The target is a bacterial HPt domain-containing protein.

Target sequence: MNQNIRNSYPAPDFTLLKEMAEGDHDFFMEIISLFLENAPAMVTAMKDSSDNEDLDKLRFVSHKILSDLHIVGIKYAIGTVESIEKSAGIGINERDLVKLAVEMINYGIEDLKKVK

Starting minibinder sequence: MKLDSSERRFLRDLFEDAEEFIRDFLGLDADDIDDFDFDAIDDEEFYEFLDENFPPEDNESFFFRLLFSPRNAAKAIKYLIRIFKFLRRVLNQ

Structure prediction before any mutation:
């Protein structure tokens, strides 16, 4: 079996958030905590919007979660979510990409739970 | 700091959200944000304003979730100002 497939999701990239925090570790952890508090609901909203063919909601949620992905450094999911947003905007429900984005973001959520 | 075009686009959107809030709630030009008195904020008034003007169903932005997360208006606005200043600097506006 190809072990690289199992390890294709890199660790979160904290470059942006660390520069924003300017050495304030409490701020850094507060932003991570805020993401973790809200991310499951956003992932559920993305999945449900796609399942219900609610493309306006799918576009809206995808647009907003992209900011979150950039801030906490889940960069490997950004391209997939960008494609979902763009397609929803022209009437196309990329159901397979939504399933993939849910997987990617959930993986990043588990990685972020380990940050101390 | 190096930002790709995707990062710039979404950080610009976040900056516009922050700028809108600073203008609409704080009544300040973005250039005057250092004049804000963080200790004068009434928590009840602040969160009543947020509930009335930025209902969660209409605003799933990370920025507004930050404002609702702490139960301390001074802390929330302090984080807002830090994020706004950072975004202004890196977006070169």
């Amino acid at each position: 079996m190809n072990q690289n497939i199992r390890n294709s999701y890199p660790a979160p990239d904290f470059t942006l958030l660390k520069e924003m925090a300017e050495g304030d570790h409490d701020f850094f952890m507060e932003i991570i905590s805020l993401f973790l508090e809200n991310a499951p609901a956003m992932v559920t909203a993305m999945k449900d919007s796609s399942d219900n063919e609610d493309l306006d909601k799918l576009r809206f949620v995808s647009h907003k979660i992209l900011s979150d992905l950039h801030i906490v450094g889940i960069k490997y999911a950004i391209g997939t979510v960008e494609s979902i947003e763009k397609s929803a905007g022209i009437g196309i429900n990329e159901r397979d990409l939504v399933k993939l984005a849910v997987e990617m973001i959930n993986y990043g959520i588990e990685d972020l739970k380990k940050v101390k | 700091m190096k930002l790709d075009s995707s990062e710039r686009r979404f950080l610009r959107d976040l900056f516009e959200d922050a700028e809108e809030f600073i203008r609409d709630f704080l009544g300040l030009d973005a250039d005057d944000i250092d004049d804000f008195d963080f200790d004068a904020i009434d928590d009840e008034e602040f969160y009543e304003f947020l509930d009335e003007n930025f209902p969660p169903e209409d605003n799933e932005s990370f920025f507004f979730r930050l404002l609702f997360s702490p139960r301390n208006a001074a802390k929330a606005i302090k984080y807002l100002i830090r994020i706004f200043k950072f975004l202004r600097r890196v977006l070169n506006q």

All structures and binding effects here are model predictions, and experiments might show something different.

The first variant carries E7K and D13Q, both in the binder's first helix. Glu7 rests against the target's His70 and forms a salt bridge with its Lys75, while Asp13 has no stable contact. When introduced into this binder, the pair is predicted to impair binding. Gln13 remains unengaged, but Lys7 puts a positive charge beside Lys75. Trading attraction for repulsion is the likely cost, and the starting design stays.

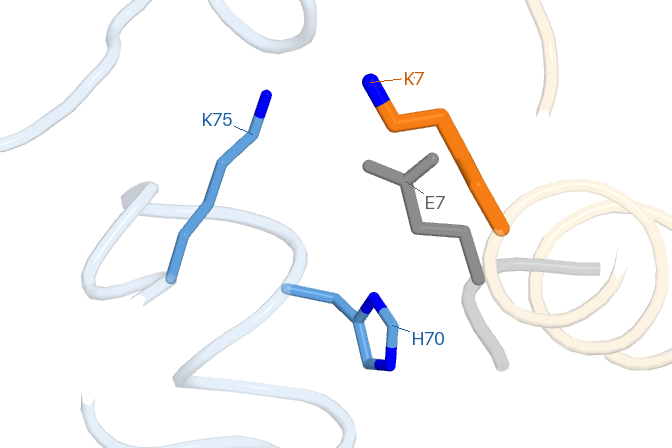
E7K beside the target's His70 and Lys75, with the old side chain in gray, the new one in orange and target residues in blue. These views use one predicted model apiece and draw its polar contacts as dashes; the text follows the consensus of the predictions, so the two can differ.

Next come F10Y, L14M and F86Q. In helix 1, Phe10 lies against the target's His70 and Leu14 grazes Ile71; in helix 5, Phe86 covers the target's Leu16, Glu19 and Met20. According to the prediction, this variant binds worse than the starting design. Tyr10 and Met14 both gain contacts, including a hydrogen bond from Tyr10 to the target's Glu85. Gln86 hydrogen-bonds to Glu22 but leaves Leu16 and Glu19, so a polar group on this partly greasy patch may outweigh the gains.

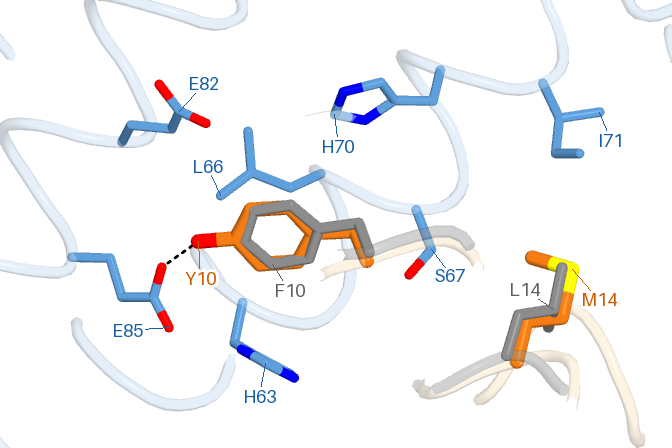
F10Y and L14M with the target's His63, Ser67, His70, Ile71 and Glu85.

M1L alters the binder's N-terminus, which touches the target's Thr15, Leu16 and Glu19. It comes with R82K in helix 5, where arginine lies on the target's Phe27 and pairs with Asp24. If these mutations were made, binding would probably be about the same. Leu1 keeps only Glu19, while Lys82 preserves the salt bridge and adds a hydrogen bond to the backbone of Ala21. Small losses and gains may cancel, and neither mutation is kept.

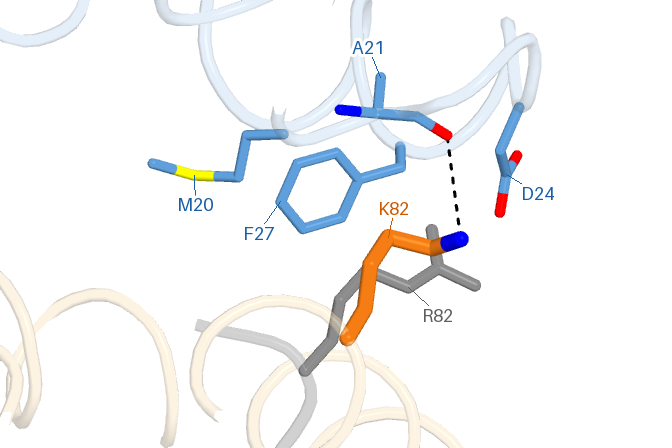
R82K near the target's Ala21, Asp24 and Phe27.

Another variant combines L14F, E60P and F86Q. Leu14 only brushes the target's Ile71, the loop residue Glu60 leans on the target's Phe60, and Phe86 covers the patch around Met20. The combination appears strongly detrimental to predicted binding. Phe14 finds no stable partner, Pro60 scarcely reaches the target, and Gln86 again leaves Leu16. Lost packing is a plausible cause, and proline may also restrict the loop.

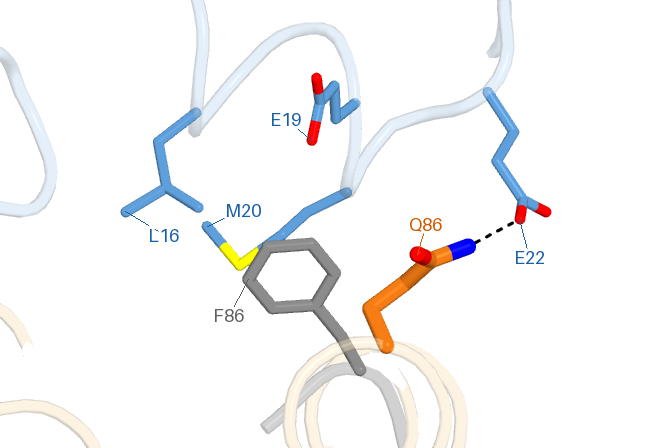
F86Q among the target's Leu16, Glu19, Met20 and Glu22.

Now consider E7Q, L66W and R82K. Glu7 and Arg82 form salt bridges with the target's Lys75 and Asp24, and the binder's Leu66, in helix 4, sits against Ile31 and Leu34. When introduced together, these mutations have essentially no effect on predicted binding. Trp66 touches the same residues as leucine, while the binder's Phe62 loses them. Both salt bridges disappear, though Lys82 bonds to the backbone of Ala21. Neither bridge seems indispensable, and the starting design stands.

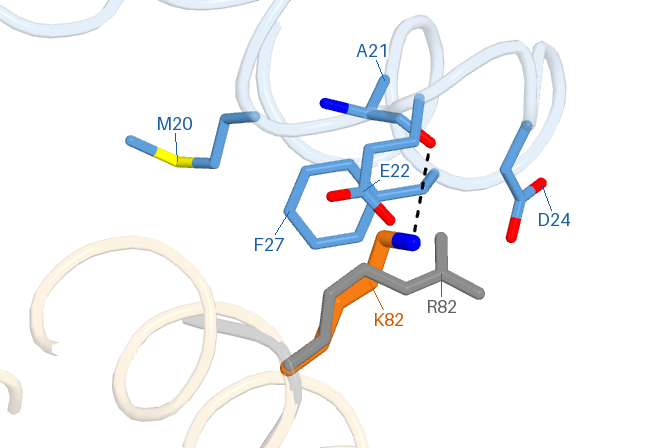
R82K with the target's Ala21, Asp24 and Phe27.

R82K is next joined by L66F and P70Q in helix 4. Arg82 contacts the target's Asp24 and Phe27, Leu66 contacts Ile31 and Leu34, and Pro70 has no stable partner. According to the prediction, this variant binds better, and it becomes the best design so far. Phe66 extends across the target's Phe27, Glu30, Ile31 and Leu34, Gln70 hydrogen-bonds to Glu30, and Lys82 bonds to the backbone of Ala21. The binder's Phe62 also gains a backbone hydrogen bond to Ser67. Since R82K has appeared in two neutral variants, a better-seated helix 4 is the likelier explanation.

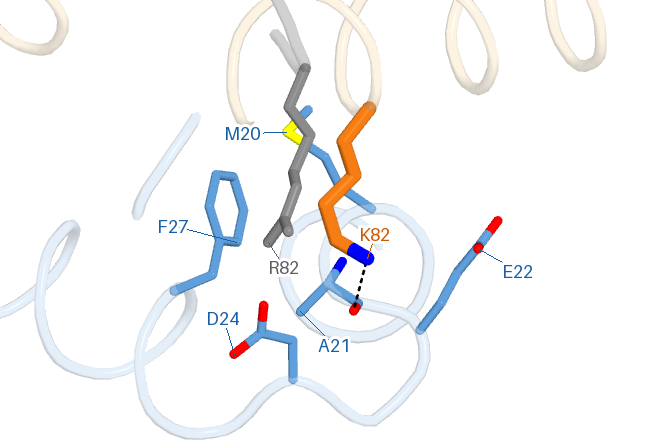
R82K beside the target's Met20, Ala21, Asp24 and Phe27.

On this new background come S6V, F10M and E57S. Ser6 hydrogen-bonds to the target's His70 and Glu82, Phe10 now lies across Ser67, His70 and Ile71, and the loop residue Glu57 has no stable contact. If these mutations were made, binding would probably be compromised. Val6 touches Glu82 but its side chain cannot hydrogen-bond, Met10 misses Ile71, and the binder's Phe62 loses Ser67 and Asp68. The missing hydroxyl may matter, though it is not tested alone.

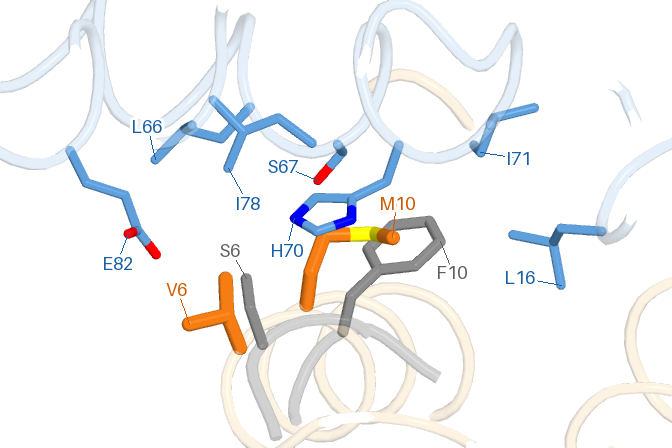
F10M and S6V near the target's Ser67, His70, Ile71 and Glu82.

S6H, Y79S and F86V change the same serine and two aromatic residues of helix 5. Tyr79 rests on the target's Phe27 and Glu30, and Phe86 on Leu16, Glu19 and Met20. This set appears highly detrimental to predicted binding. His6 retains the bond to Glu82 but not to His70, Ser79 loses Glu30, and Val86 loses Leu16. Shrinking both rings at once probably leaves too much hydrophobic surface uncovered.

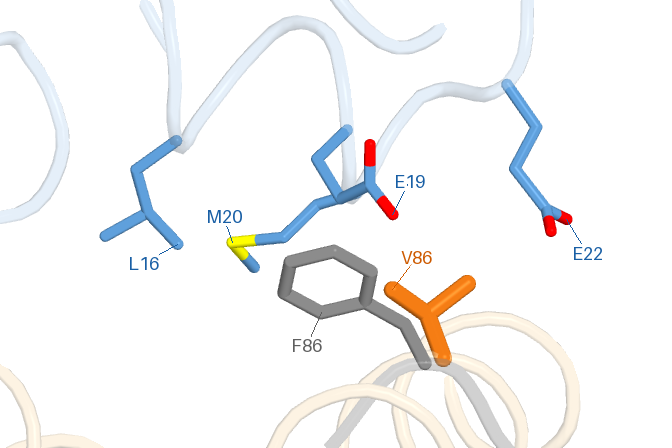
F86V with the target's Leu16, Glu19, Met20 and Glu22.

The next variant carries E7D, F86L and R89D. Glu7 pairs with the target's Lys75, Phe86 covers Leu16, Glu19 and Met20, and Arg89, in helix 5, pairs with Glu22. When introduced into this binder, the mutations are predicted to impair binding severely. Asp7 keeps its salt bridge, and Leu86 keeps Glu19 and Met20. Asp89 has no stable contact, and a negative charge near the target's Glu19 and Glu22 is the leading suspect.

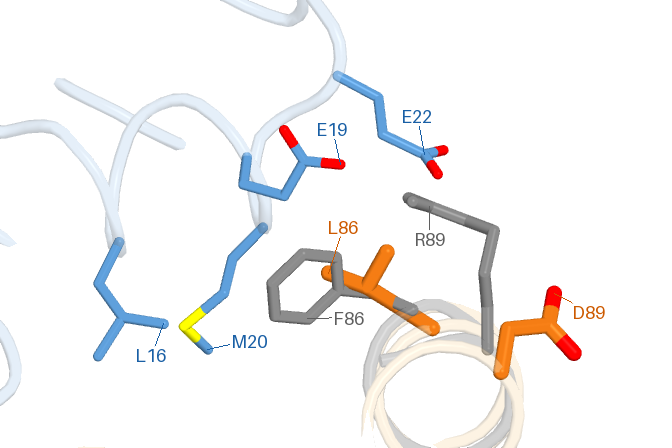
F86L and R89D near the target's Leu16, Glu19, Met20 and Glu22.

F10V, E60Q and F66L follow. Phe10 covers the target's Ser67, His70 and Ile71, Glu60 now hydrogen-bonds to His63, and Phe66 spans Phe27, Glu30, Ile31 and Leu34. According to the prediction, this variant binds much like the best design so far, which stays. Val10 trades Ile71 for the target's Leu66, Gln60 disengages, and the binder's Leu66 keeps only Ile31 and Leu34. A new salt bridge from the binder's Arg9 to Glu85 may offset these losses.

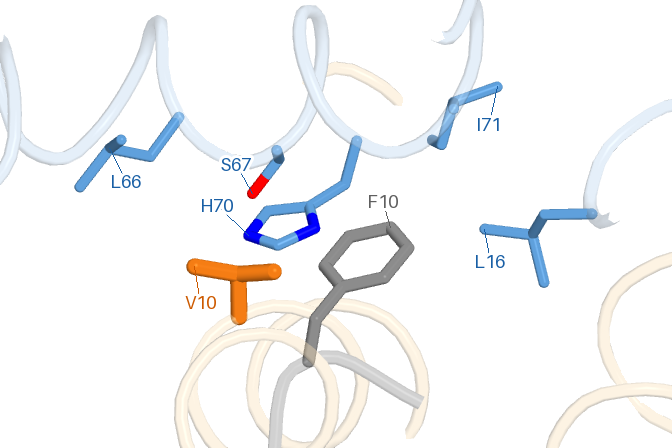
F10V against the target's Leu66, Ser67, His70 and Ile71.

F62Y, F66Y and Y79W each enlarge an aromatic side chain. In helix 4, Phe62 nestles among the target's Ile31, Leu34, Ser67, Asp68 and Ile71, with Phe66 nearby; Tyr79 lies on Phe27 and Glu30. If these mutations were made, binding would probably be badly compromised. Tyr62 loses its former partners and touches Met42 instead, and Tyr66 loses Phe27 and Glu30, whereas Trp79 keeps its contacts and bonds to Asp24. The likeliest reading is that the snug, largely nonpolar site around Phe62 accommodates a hydroxyl poorly.

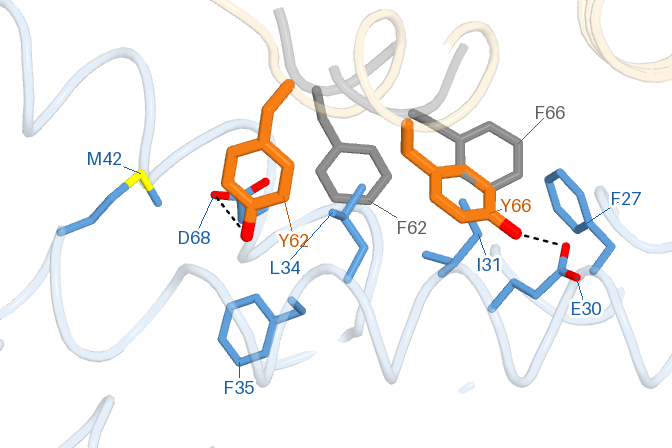
F62Y and F66Y with the target's Phe27, Ile31, Leu34, Met42 and Asp68.

Q70Y and Y79L alter two binder residues that meet the target's Glu30: Gln70 hydrogen-bonds to it, and Tyr79 lies against both it and Phe27. The pair appears very detrimental to predicted binding. Tyr70 moves onto Leu34, Leu79 keeps only Phe27, and the binder's Phe62 loses Ile31 and Leu34. The bulky tyrosine may crowd helix 4, and leucine may be a poor substitute for a ring against Phe27.

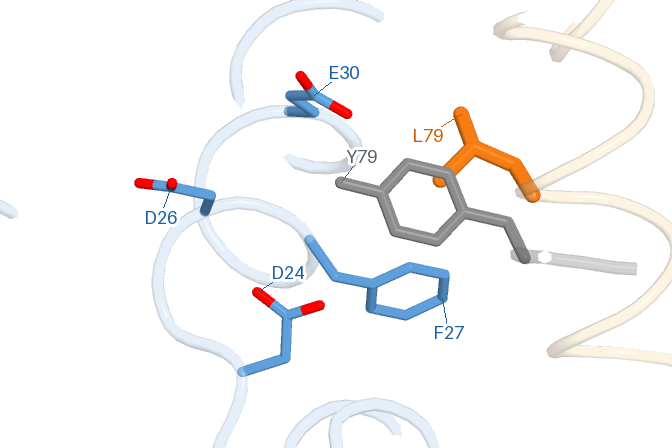
Y79L near the target's Asp24, Phe27 and Glu30.

F10V and F66L return with Glu60 left intact, replacing the rings that cover the target's His70 and Ile71 region and its Phe27 to Leu34 stretch. When introduced into this binder, they have little effect on predicted binding and are not kept. Val10 again reaches the target's Leu66, the binder's Leu66 holds only Leu34, and Arg9 again pairs with Glu85. Both positions seem to tolerate smaller hydrophobic residues, at least together, and the earlier E60Q apparently mattered little.

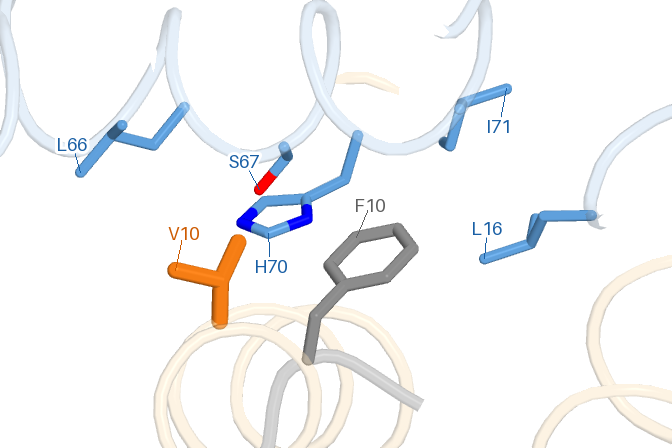
F10V with the target's Leu66, Ser67, His70 and Ile71.

Now E60T is paired with F86L. Glu60 hydrogen-bonds to the target's His63, and Phe86 covers Leu16, Glu19 and Met20. According to the prediction, this variant binds better, so it becomes the best design so far. Thr60 settles against the target's Phe60, His63 and Lys64, while Leu86 keeps Glu19 and Met20. The binder's Gln70 and Tyr79 both release Glu30. Closer loop packing is a plausible source of the gain, though neither mutation is isolated. The result also suggests that leucine was not the main problem in the variant containing R89D.

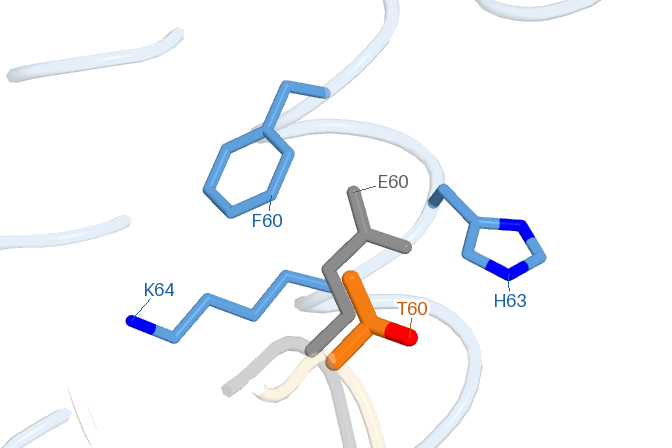
E60T against the target's Phe60, His63 and Lys64.

M1L and Y79R are tried on this design, where Met1 touches the target's Thr15 and Leu16, and Tyr79 rests on Phe27. If these mutations were made, binding would probably be greatly weakened. Leu1 makes only glancing contact. Arg79 still touches Phe27 and forms salt bridges with Asp24 and Glu30, but the binder's Phe62 loses Phe35. Since M1L was tolerated earlier, arginine is the likelier cause: exposed salt bridges compete with water and may not repay the loss of an aromatic ring.

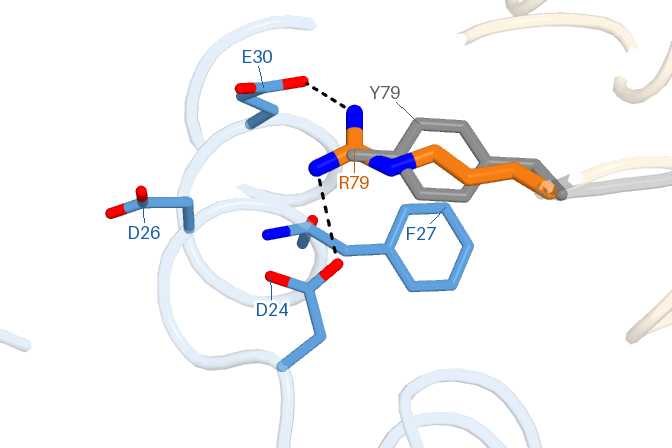
Y79R among the target's Asp24, Phe27 and Glu30.

Y79R is also combined with F10V and T60Q. Tyr79 lies on the target's Phe27, Phe10 on Ser67, His70 and Ile71, and Thr60 on Phe60, His63 and Lys64. The combination appears strongly detrimental to predicted binding. Arg79 makes the same salt bridges, Val10 loses Ile71, Gln60 loses His63, and the binder's Phe62 loses Phe35 and its bond to Ser67. F10V was tolerated before, so suspicion falls on position 79 and perhaps the loop.

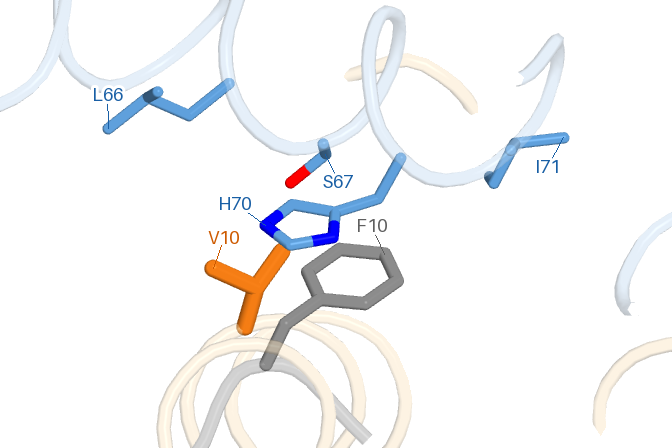
F10V near the target's Ser67, His70 and Ile71.

E57P changes a loop residue that just grazes the target's Phe60, and L86F restores the ring where leucine touches Glu19 and Met20. When introduced into this binder, the pair is predicted to impair binding. Phe86 regains Leu16, but Pro57 has no stable contact, and the binder's Thr60 loses Phe60, His63 and Lys64. Proline may reshape the loop, although a preference for leucine at position 86 could also contribute.

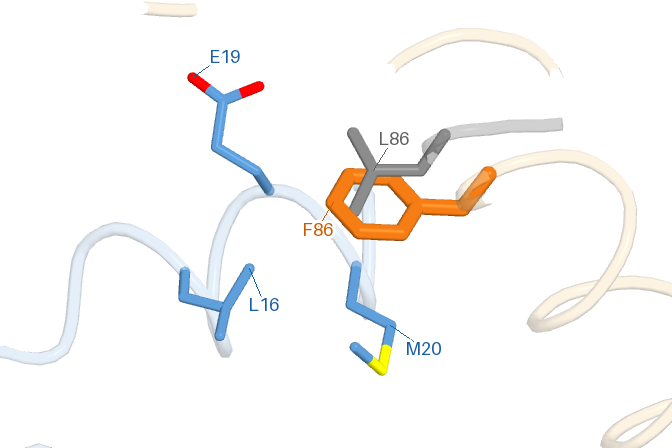
L86F with the target's Leu16, Glu19 and Met20.

Y79R, K85V and L86F all lie in helix 5. Tyr79 rests on the target's Phe27, Lys85 has no stable partner, and Leu86 touches Glu19 and Met20. According to the prediction, this variant binds worse than the best design so far. Arg79 again pairs with Asp24 and Glu30, Val85 stays unengaged, and Phe86 reaches Leu16, while the binder's Phe62 loses Phe35 and Phe63 loses Met20. Once more, added salt bridges seem not to compensate for disturbed packing.

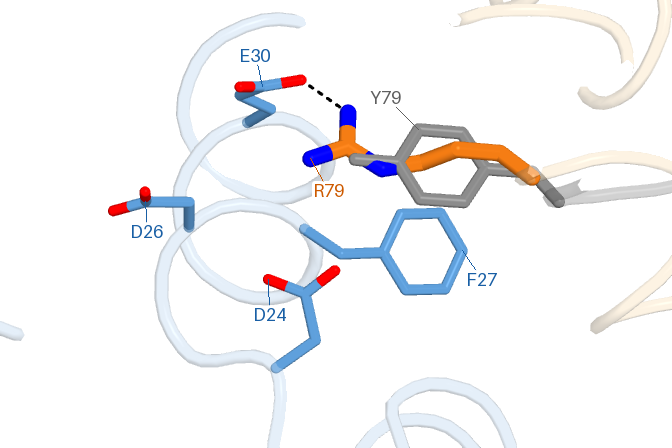
Y79R beside the target's Asp24, Phe27 and Glu30.

The best design overall carries E60T, L66F, P70Q, R82K and F86L. Its modelled interface is confident, and it is predicted to bind far better than the starting design.

Final sequence: MKLDSSERRFLRDLFEDAEEFIRDFLGLDADDIDDFDFDAIDDEEFYEFLDENFPPEDNTSFFFRFLFSQRNAAKAIKYLIKIFKLLRRVLNQ

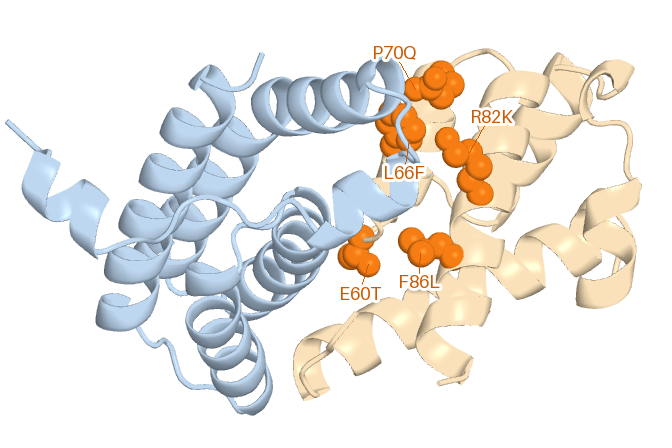
The final complex, with the target in pale blue, the binder in pale orange and the side chains that differ from the start as orange spheres.

The predictions favor a hydrophobic center with matched charges around it. The binder's Phe62 fills the site lined by the target's Ile31, Leu34, Phe35 and Ile71, supported by Phe63 and a hydrophobic residue at 66. Position 79 does best as tyrosine against the target's Phe27: every variant replacing it fares worse in the predictions, though always with other mutations present. Positions 10 and 86 suit nonpolar side chains, facing the target's His70 and Met20 respectively, and the best design has leucine at 86 and a compact threonine at 60.

At the rim, the predictions favor keeping Ser6 near the target's Glu82, avoiding a positive charge at 7 near Lys75, and keeping basic residues at 82 and 89 beside the acidic stretch from Glu19 to Asp24. They also argue against an acid at 89, a hydroxyl on the ring at 62, glutamine at 86, prolines at 57 or 60, and giving up aromatic packing to gain exposed salt bridges.